# A helical minibinder against a DUF721 domain protein

The target was a DUF721 domain-containing protein from a Candidatus Acetothermia bacterium, possibly a single domain of the full protein.

Target sequence: MNKKEIEEVFRRLNLLQDFHRQAPVLLWSEATGERLASSSEALYVKDGILHVRVESPSAGSELRLRSERIIDRLNGLVGRETVRRIKIEIGGKNEPSD

The site lay mostly along the target's N-terminal helices, where Ile6, Phe10, Leu15, Leu16, Phe19, Leu26 and Leu27 formed a hydrophobic surface. Polar target residues such as Asp18, His20, Gln22 and Glu30 lay among them, and the stretch from Val78 to Arg80 completed the site.

The starting minibinder, 76 residues long: MTLNEAMEAVVASGAKEEFLLAIAETNRHPSPGRKRRLRRMLREIVAPVGDPPDEEIAGILDHLIRFVAHLMRLAQ

The predicted pose of the binder on its target:
């Protein structure tokens, strides 16, 4: 992308809205720790729900058990209540579905 | 200082567009000099709200750099 294309992208964005939608995705590894982050992938936030894909049922079970703590950590890192719930999908992390 | 407070300061800043463009340019052509300039710009942007220490500025900037890179990928 050249400078003008970059400027055009920034003119179209609602930066605070996009930040709140994307910050939990960017902060996922910090909130979960390296081990759980390596077996999971935060996908997006919609309506306060963070959608996460995990590699295995065991990663899903661990994530479900720690969900409240992880949500508190994510919201604490951001500095506001951005995530209310985590929705877990079990699937192949190494096979992107576009 | 929270990441949300820093982002709000950026949005309210008269230097918002200049700062975000500088991040995007640094993401394409990283260098220590560009990062030092970004740290100075961020410190000036948040000055009305606080005076965080250098380590905190660097951490906030790291997250903002990653956020902009992520947004640019989504915009494609």
């Amino acid at each position: 992308m050249n400078k003008k294309e970059i400027e055009e992208v920034f003119r179209r964005l609602n930066l605070l809205q996009d930040f709140h939608r994307q910050a939990p995705v960017l902060l996922w590894s910090e909130a979960t720790g390296e081990r759980l982050a390596s077996s999971s992938e935060a996908l997006y936030v919609k309506d306060g729900i963070l959608h996460v894909r995990v590699e295995s049922p065991s990663a899903g079970s661990e994530l479900r058990l720690r969900s409240e703590r992880i949500i508190d950590r994510l919201n604490g890192l951001v500095g506001r209540e951005t995530v209310r719930r985590i929705k877990i999908e079990i699937g192949g992390k190494n096979e992107p579905s576009d | 200082m929270t990441l949300n407070e820093a982002m709000e300061a950026v949005v309210a800043s008269g230097a918002k567009e200049e700062f975000l463009l500088a991040i995007a340019e640094t993401n394409r052509h990283p260098s220590p000099g560009r990062k030092r300039r970004l740290r100075r710009m961020l410190r000036e942007i948040v000055a009305p709200v606080g005076d965080p220490p250098d380590e905190e500025i660097a951490g906030i900037l790291d997250h903002l750099i990653r956020f902009v890179a992520h947004l640019m990928r989504l915009a494609q």

The binder met this surface with its first, second and fourth helices. Each variant was built on the best design so far, the incumbent, and compared with it. All structures and effects on binding were computational predictions, and none was measured.

## Around target Leu15 and Leu16

The first variant changed binder glutamate 8 to serine and glutamate 17 to glutamine. Glu8, in helix 1, had rested against target Leu16, while Glu17, in helix 2, had no consistent partner. With these replacements in the binder, predicted affinity fell sharply. The variant could not be placed reliably on the target, so there were no new contacts to explain the loss or to assign it to either replacement.

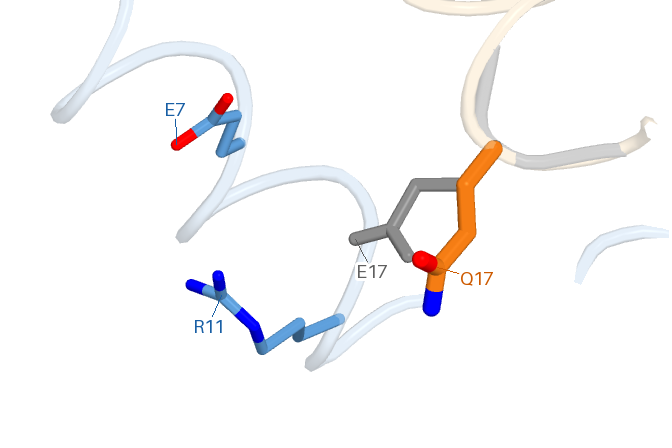
Binder glutamate 17 to glutamine, overlaid on the earlier design's pose near target Glu7 and Arg11, with the old side chain gray, the new one orange and target residues blue. The close-ups each come from a single predicted structure, whose polar contacts are dashed; the description keeps to bonds found in a majority of the models.

Next, binder leucine 71 was changed to glutamate. From helix 4, the leucine had lain against target Leu13 and Asp18. The predicted consequence was greatly weakened binding, and the model no longer settled on an arrangement for the complex. A carboxylate here would probably have been partly buried against a leucine and repelled by an aspartate.

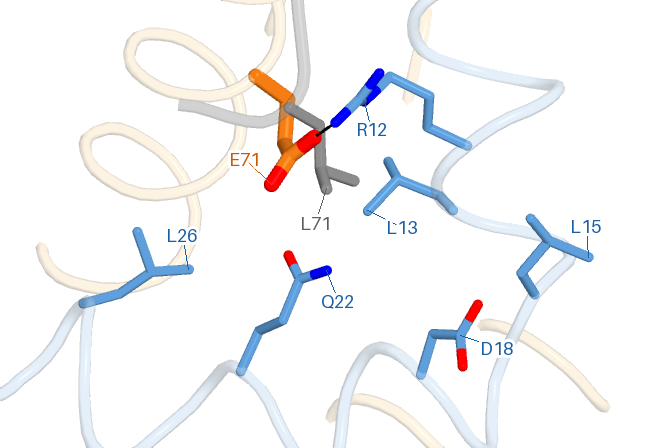
Binder leucine 71 to glutamate, with target Leu13, Leu15, Asp18 and Gln22.

Lysine 16 to glutamate reversed a charge in binder helix 2, where the lysine had touched target Leu15. This was likely a far poorer binder than the incumbent, and its position on the target was uncertain. Lysine can lay its long aliphatic stem on a leucine while keeping its charge in water, which the shorter glutamate may have failed to do. The reversed charge itself could also have mattered.

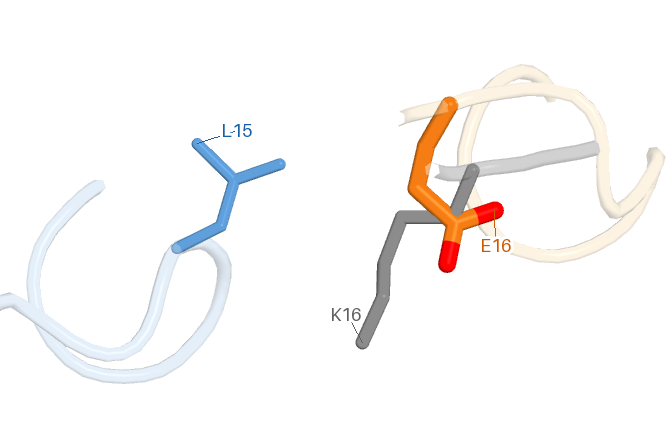
Binder lysine 16 to glutamate, beside target Leu15.

Another variant combined glutamate 8 to aspartate with leucine 20 to phenylalanine. Binder Glu8 had contacted target Leu16, and binder Leu20, in helix 2, had sat against target Phe10 and Leu15. What the pair did to modelled binding was reduce it severely. No dependable complex emerged, and this variant alone could not separate the effect of the shorter acid from that of the larger ring.

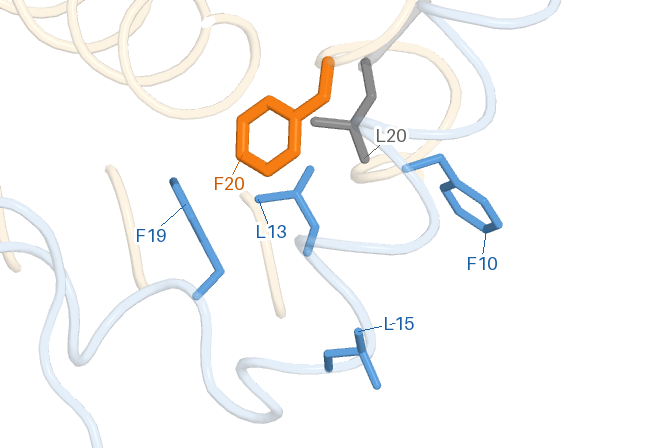
Binder leucine 20 to phenylalanine, among target Phe10, Leu13, Leu15 and Phe19.

## Around target Phe10 and Phe19

Binder leucine 3 to tyrosine was tried with arginine 28 to lysine. Leu3, at the start of helix 1, had leaned on target Phe19, and Arg28, in helix 2, had hydrogen-bonded to the backbone of target Met1. The pair was expected to weaken binding greatly, and it gave no trustworthy binding geometry. Tyrosine may have been too bulky or polar for its surroundings, or lysine may have failed to keep the backbone bond.

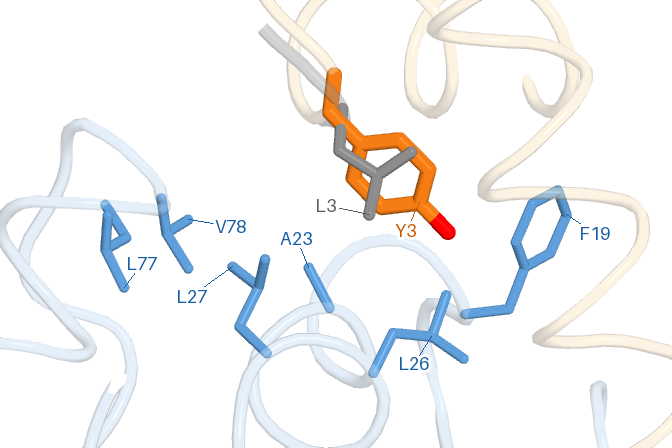
Binder leucine 3 to tyrosine, with target Phe19, Ala23, Leu27 and Val78.

Leucine 21 to methionine came with leucine 74 to phenylalanine. Binder Leu21, in helix 2, had nestled among target Ile6, Glu7 and Phe10, and binder Leu74, in helix 4, had met target Gln22. When both went in, computed affinity fell. Neither new side chain kept a consistent contact. Binder Ala24 also lost target Phe10, and binder Met72 lost target Ile6 and Phe10, suggesting that packing along the target's first helix had loosened.

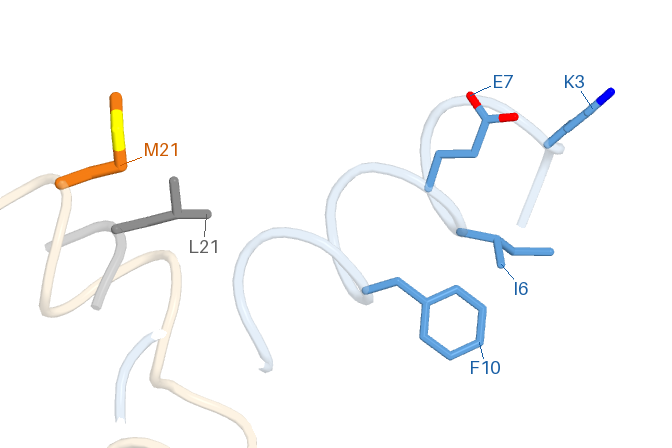
Binder leucine 21 to methionine, with target Lys3, Ile6, Glu7 and Phe10.

Binder leucine 3 to tyrosine then returned alongside arginine 28 to glutamate, again altering the contacts with target Phe19 and the Met1 backbone. The computed consequence was much weaker binding, with no well-defined complex. Tyrosine was common to both variants at these positions, but so was the loss of arginine, and the cause stayed open.

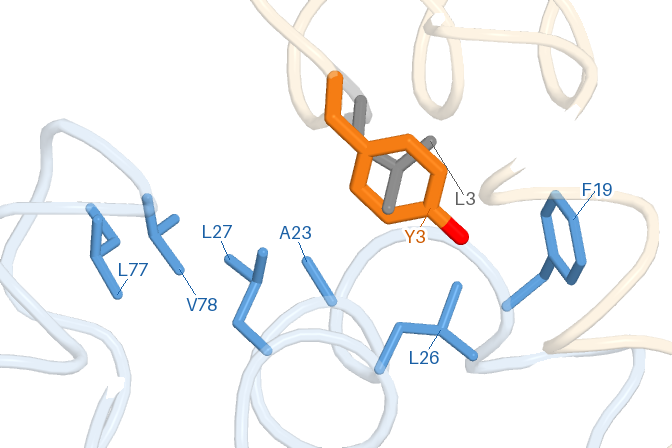
Binder leucine 3 to tyrosine, near target Phe19, Leu26, Leu27 and Leu77.

In binder helix 4, phenylalanine 67 to isoleucine was paired with leucine 71 to phenylalanine. Phe67 had covered target Asp18, Phe19 and Leu26, while Leu71 had touched target Leu13 and Asp18. The result was likely a much poorer binder than the incumbent, and its placement was unresolved. In effect the aromatic ring had moved one helical turn, perhaps leaving a gap at one position and crowding the other.

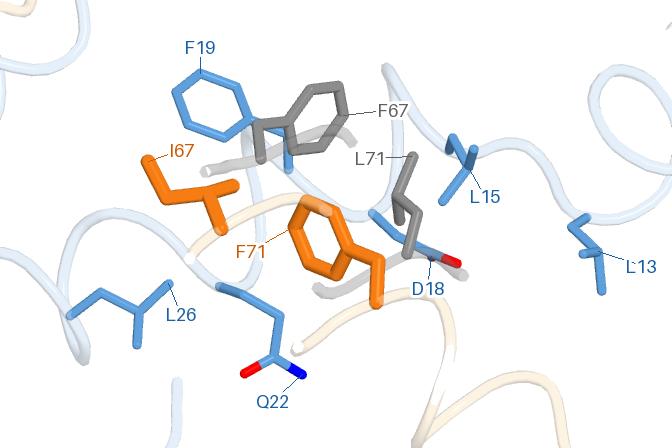
Binder phenylalanine 67 to isoleucine and leucine 71 to phenylalanine, with target Leu13, Asp18, Phe19 and Leu26.

Binder leucine 20 to phenylalanine was then made alone, at the contact with target Phe10 and Leu15. It did essentially nothing to predicted binding, and the starting design remained the incumbent. The ring kept the same partners, although binder Lys16 lost target Leu15, and binder Leu21 and Ala24 lost target Phe10. Its extra surface may have made up for the packing its neighbors gave up. In hindsight, this pointed to aspartate 8, alone or in combination with the ring, as the trouble in the earlier pair.

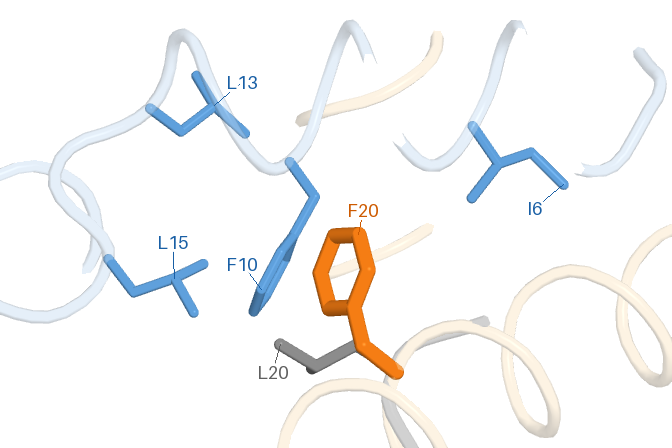
Binder leucine 20 to phenylalanine, with target Ile6, Phe10, Leu13 and Leu15.

## From the target's first helix to Gln22

Valine 11 to glutamate was combined with histidine 70 to arginine. Binder Val11, in helix 1, had touched target Leu15 and Leu16, and binder His70, in helix 4, had lain against target Gln22 and hydrogen-bonded to it. These replacements were expected to improve binding, and both were carried forward in a new incumbent.

Binder Glu11 stayed against target Leu15 and hydrogen-bonded to its backbone, while binder Arg70 kept the Gln22 interactions and reached target Val25. Elsewhere, binder Val10 met target Leu15, and binder Leu3 and Lys16 bonded to the backbones of target Val78 and Leu13, respectively. Binder Leu74 largely let go of Gln22. Exposed amides near the start of a helix are good partners for a carboxylate, and arginine reaches farther than histidine, so either replacement could have helped.

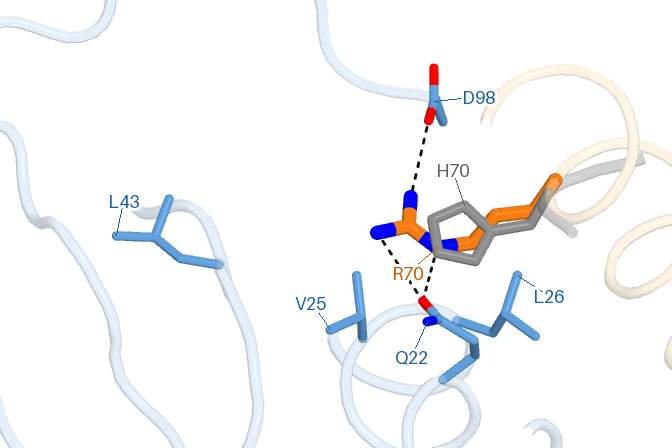
Binder histidine 70 to arginine, with target Gln22, Val25 and Leu26.

On this background came leucine 21 to phenylalanine and leucine 74 to phenylalanine. Binder Leu21 had still contacted target Ile6, Glu7 and Phe10, whereas binder Leu74 only grazed target Gln22. With the two rings in place, predicted affinity dropped steeply. Binder Phe21 lay against target Lys3 and Ile6, away from Phe10, and binder Phe74 remained marginal. Binder Leu71 and Met72 lost target Leu13 and Met1, respectively. Leucine plausibly fitted position 21 better than either substitute, but phenylalanine 74 had accompanied both.

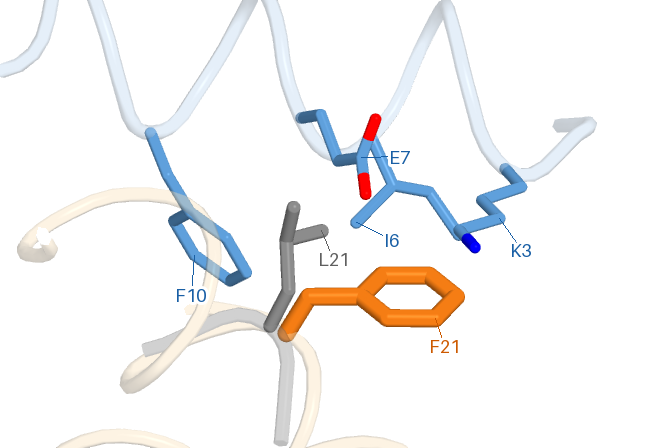
Binder leucine 21 to phenylalanine, with target Lys3, Ile6, Glu7 and Phe10.

The next variant joined leucine 3 to isoleucine with leucine 71 to phenylalanine. Binder Leu3 had contacted target Phe19 and Leu27 and shared a main-chain hydrogen bond with Val78, while binder Leu71 had rested on target Leu13. The effect on modelled binding was a large reduction.

The binder shifted, putting its Ile3 on target Leu26 and Leu27 and its Phe71 on target Phe10, Leu13 and Leu15. Binder Met7 gained target Ala23 and Leu26, but binder Thr2 left target Gly79. Binder Asn4 lost its bond to target His20 and traded its main-chain bond with Val78 for a different hydrogen bond to that backbone. The altered shapes seemed to have pulled helix 1 out of register.

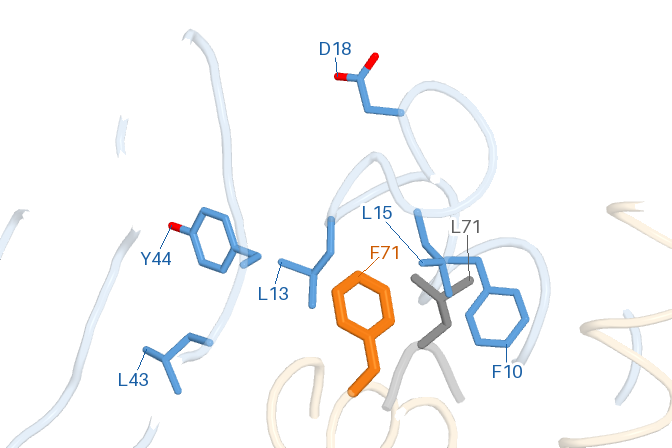
Binder leucine 71 to phenylalanine, with target Phe10, Leu13, Leu15 and Asp18.

## Target His20 to Glu30 and the Arg80 loop

Histidine 63 to arginine was made alone in binder helix 4. The histidine had lain against target Leu27 and Glu30, hydrogen-bonding to the latter. This replacement was expected to weaken binding substantially. Arginine kept the Leu27 contact and formed a salt bridge with Glu30, and some packing returned elsewhere. However, binder Leu3 and Lys16 lost their bonds to the target backbone, and binder Asn4 no longer packed against target Val78. An exposed salt bridge often yields little, and here it probably could not pay for fitting a long, charged side chain beside a hydrophobic surface.

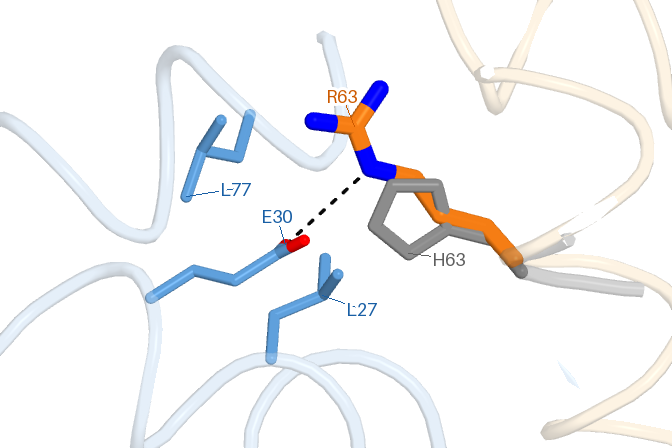
Binder histidine 63 to arginine, with target Leu27, Glu30 and Leu77.

Asparagine 4 to histidine was paired with glutamate 17 to valine. Binder Asn4, in helix 1, had hydrogen-bonded to target His20 and the Val78 backbone and touched Val78 and Arg80. In this incumbent, binder Glu17 had formed a salt bridge with target Arg11. Once both replacements were in, predicted affinity rose, and the variant became the incumbent.

Binder His4 kept those hydrogen bonds, added one to target Arg80, and lay against target Leu16, His20 and Arg80. Binder Val17 gave up the salt bridge but contacted target Phe10 and Arg11. The imidazole offered more surface while remaining polar, and valine extended the nonpolar cover over Phe10, so the gain could have come from either or both.

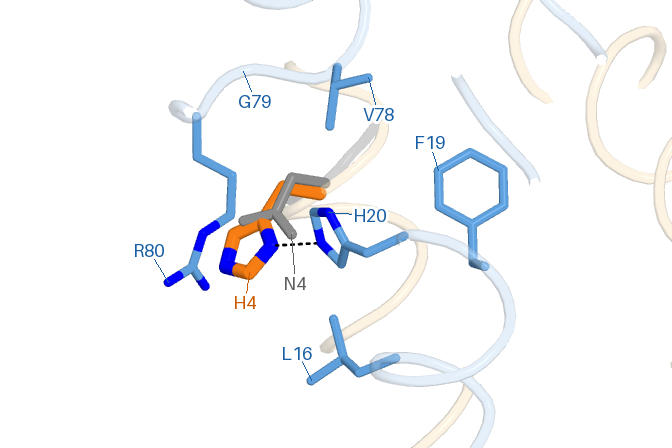
Binder asparagine 4 to histidine, with target Leu16, His20, Val78 and Arg80.

Binder histidine 63, still against target Leu27 and bonded to Glu30, was then changed to phenylalanine. This was likely a better binder than the incumbent, and it took over. The ring left Glu30 and settled among target Phe19, Ala23, Leu26 and Leu27. Binder Leu71 regained target Asp18, while binder Leu3 lost its main-chain bond to target Val78. Since the arginine variant had lost that bond too, the likelier distinction was that this position rewarded hydrophobic burial more than pairing with Glu30.

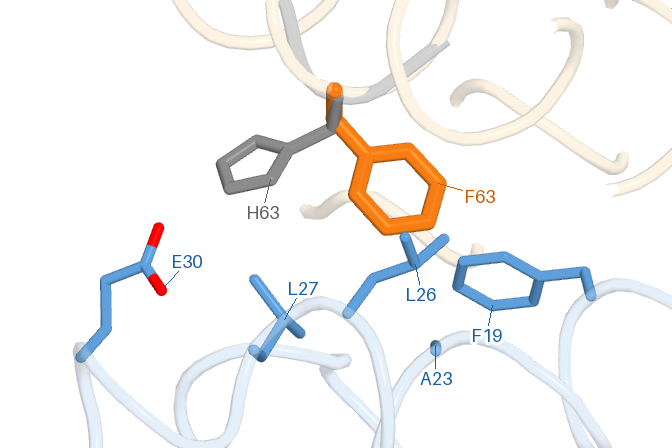
Binder histidine 63 to phenylalanine, with target Phe19, Ala23, Leu26, Leu27 and Glu30.

Leucine 3 to methionine came with arginine 66 to isoleucine. Binder Leu3 had touched target Phe19 and Leu27, and binder Arg66, in helix 4, had bonded to the backbone of target Leu26 and formed a salt bridge with Glu30. What this variant did to computed binding was reduce it. Methionine kept the leucine's partners, but isoleucine merely brushed Leu26. The arginine's lost polar interactions were the more obvious explanation, although that replacement was never isolated.

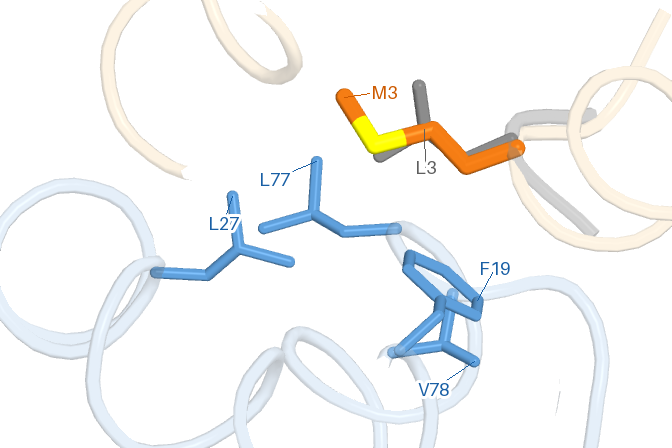
Binder leucine 3 to methionine, with target Phe19, Leu27, Leu77 and Val78.

## Between target Phe10 and Leu15

Binder leucine 20, which in this incumbent rested on target Phe10, was changed to tryptophan. The replacement was expected to weaken binding. The indole reached both target Phe10 and Leu15, and binder Met7 gained target Leu15 and Leu16. Yet binder Val10 lost target Leu15, binder Glu11 lost a bond to the backbone of target Leu16, and binder Leu71 lost target Leu13. Phenylalanine had been tolerated here in the starting design, so tryptophan probably exceeded the available room.

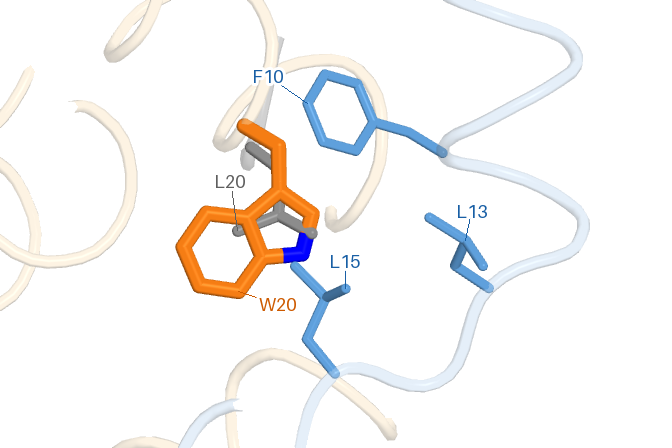
Binder leucine 20 to tryptophan, with target Phe10, Leu13 and Leu15.

## The interface as a whole

The best design carried asparagine 4 to histidine, valine 11 to glutamate, glutamate 17 to valine, histidine 63 to phenylalanine and histidine 70 to arginine. It was predicted to bind far better than the starting design, with a confidently modelled interface.

Final sequence: MTLHEAMEAVEASGAKVEFLLAIAETNRHPSPGRKRRLRRMLREIVAPVGDPPDEEIAGILDFLIRFVARLMRLAQ

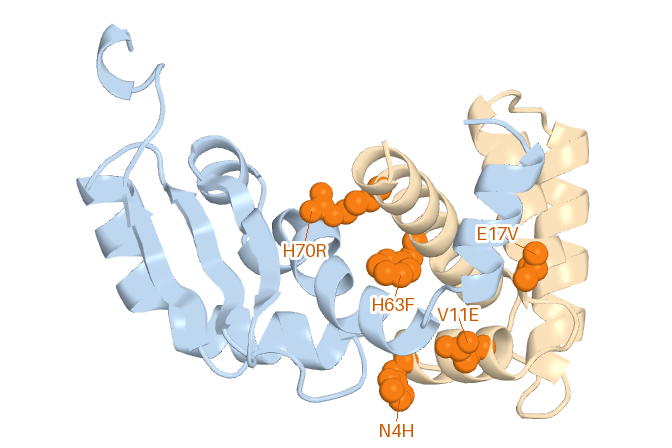
The whole final complex, with the target pale blue, the binder pale orange and the side chains that differ from the start as orange spheres.

The predictions favored closely fitted hydrophobic side chains over two neighboring parts of the target. Binder Leu3, Met7, Phe63 and Phe67 covered the surface around target Phe19, with the clearest evidence for phenylalanine at 63. Binder Val17, Leu20, Leu21, Ala24 and Met72 surrounded target Phe10, and binder Leu71 lay against target Leu13.

Around this core, they favored polar side chains that could hydrogen-bond to the target. Binder His4 engaged target His20 and Arg80, binder Glu11 and Lys16 held the target backbone between Leu13 and Leu16, and binder Arg66 and Arg70 met target Glu30 and Gln22, respectively. Apart from Lys16, the support for these came from paired replacements.

The single replacements argued against glutamate at binder positions 16 and 71, arginine at 63 and tryptophan at 20. Less directly, the paired ones argued for leaving binder Leu3, Glu8, Leu21 and Phe67 alone and keeping phenylalanine out of positions 71 and 74. Overall, the predictions favored a new aromatic ring where it found hydrophobic surface to cover, and gave no reward for extra bulk where a leucine already fitted.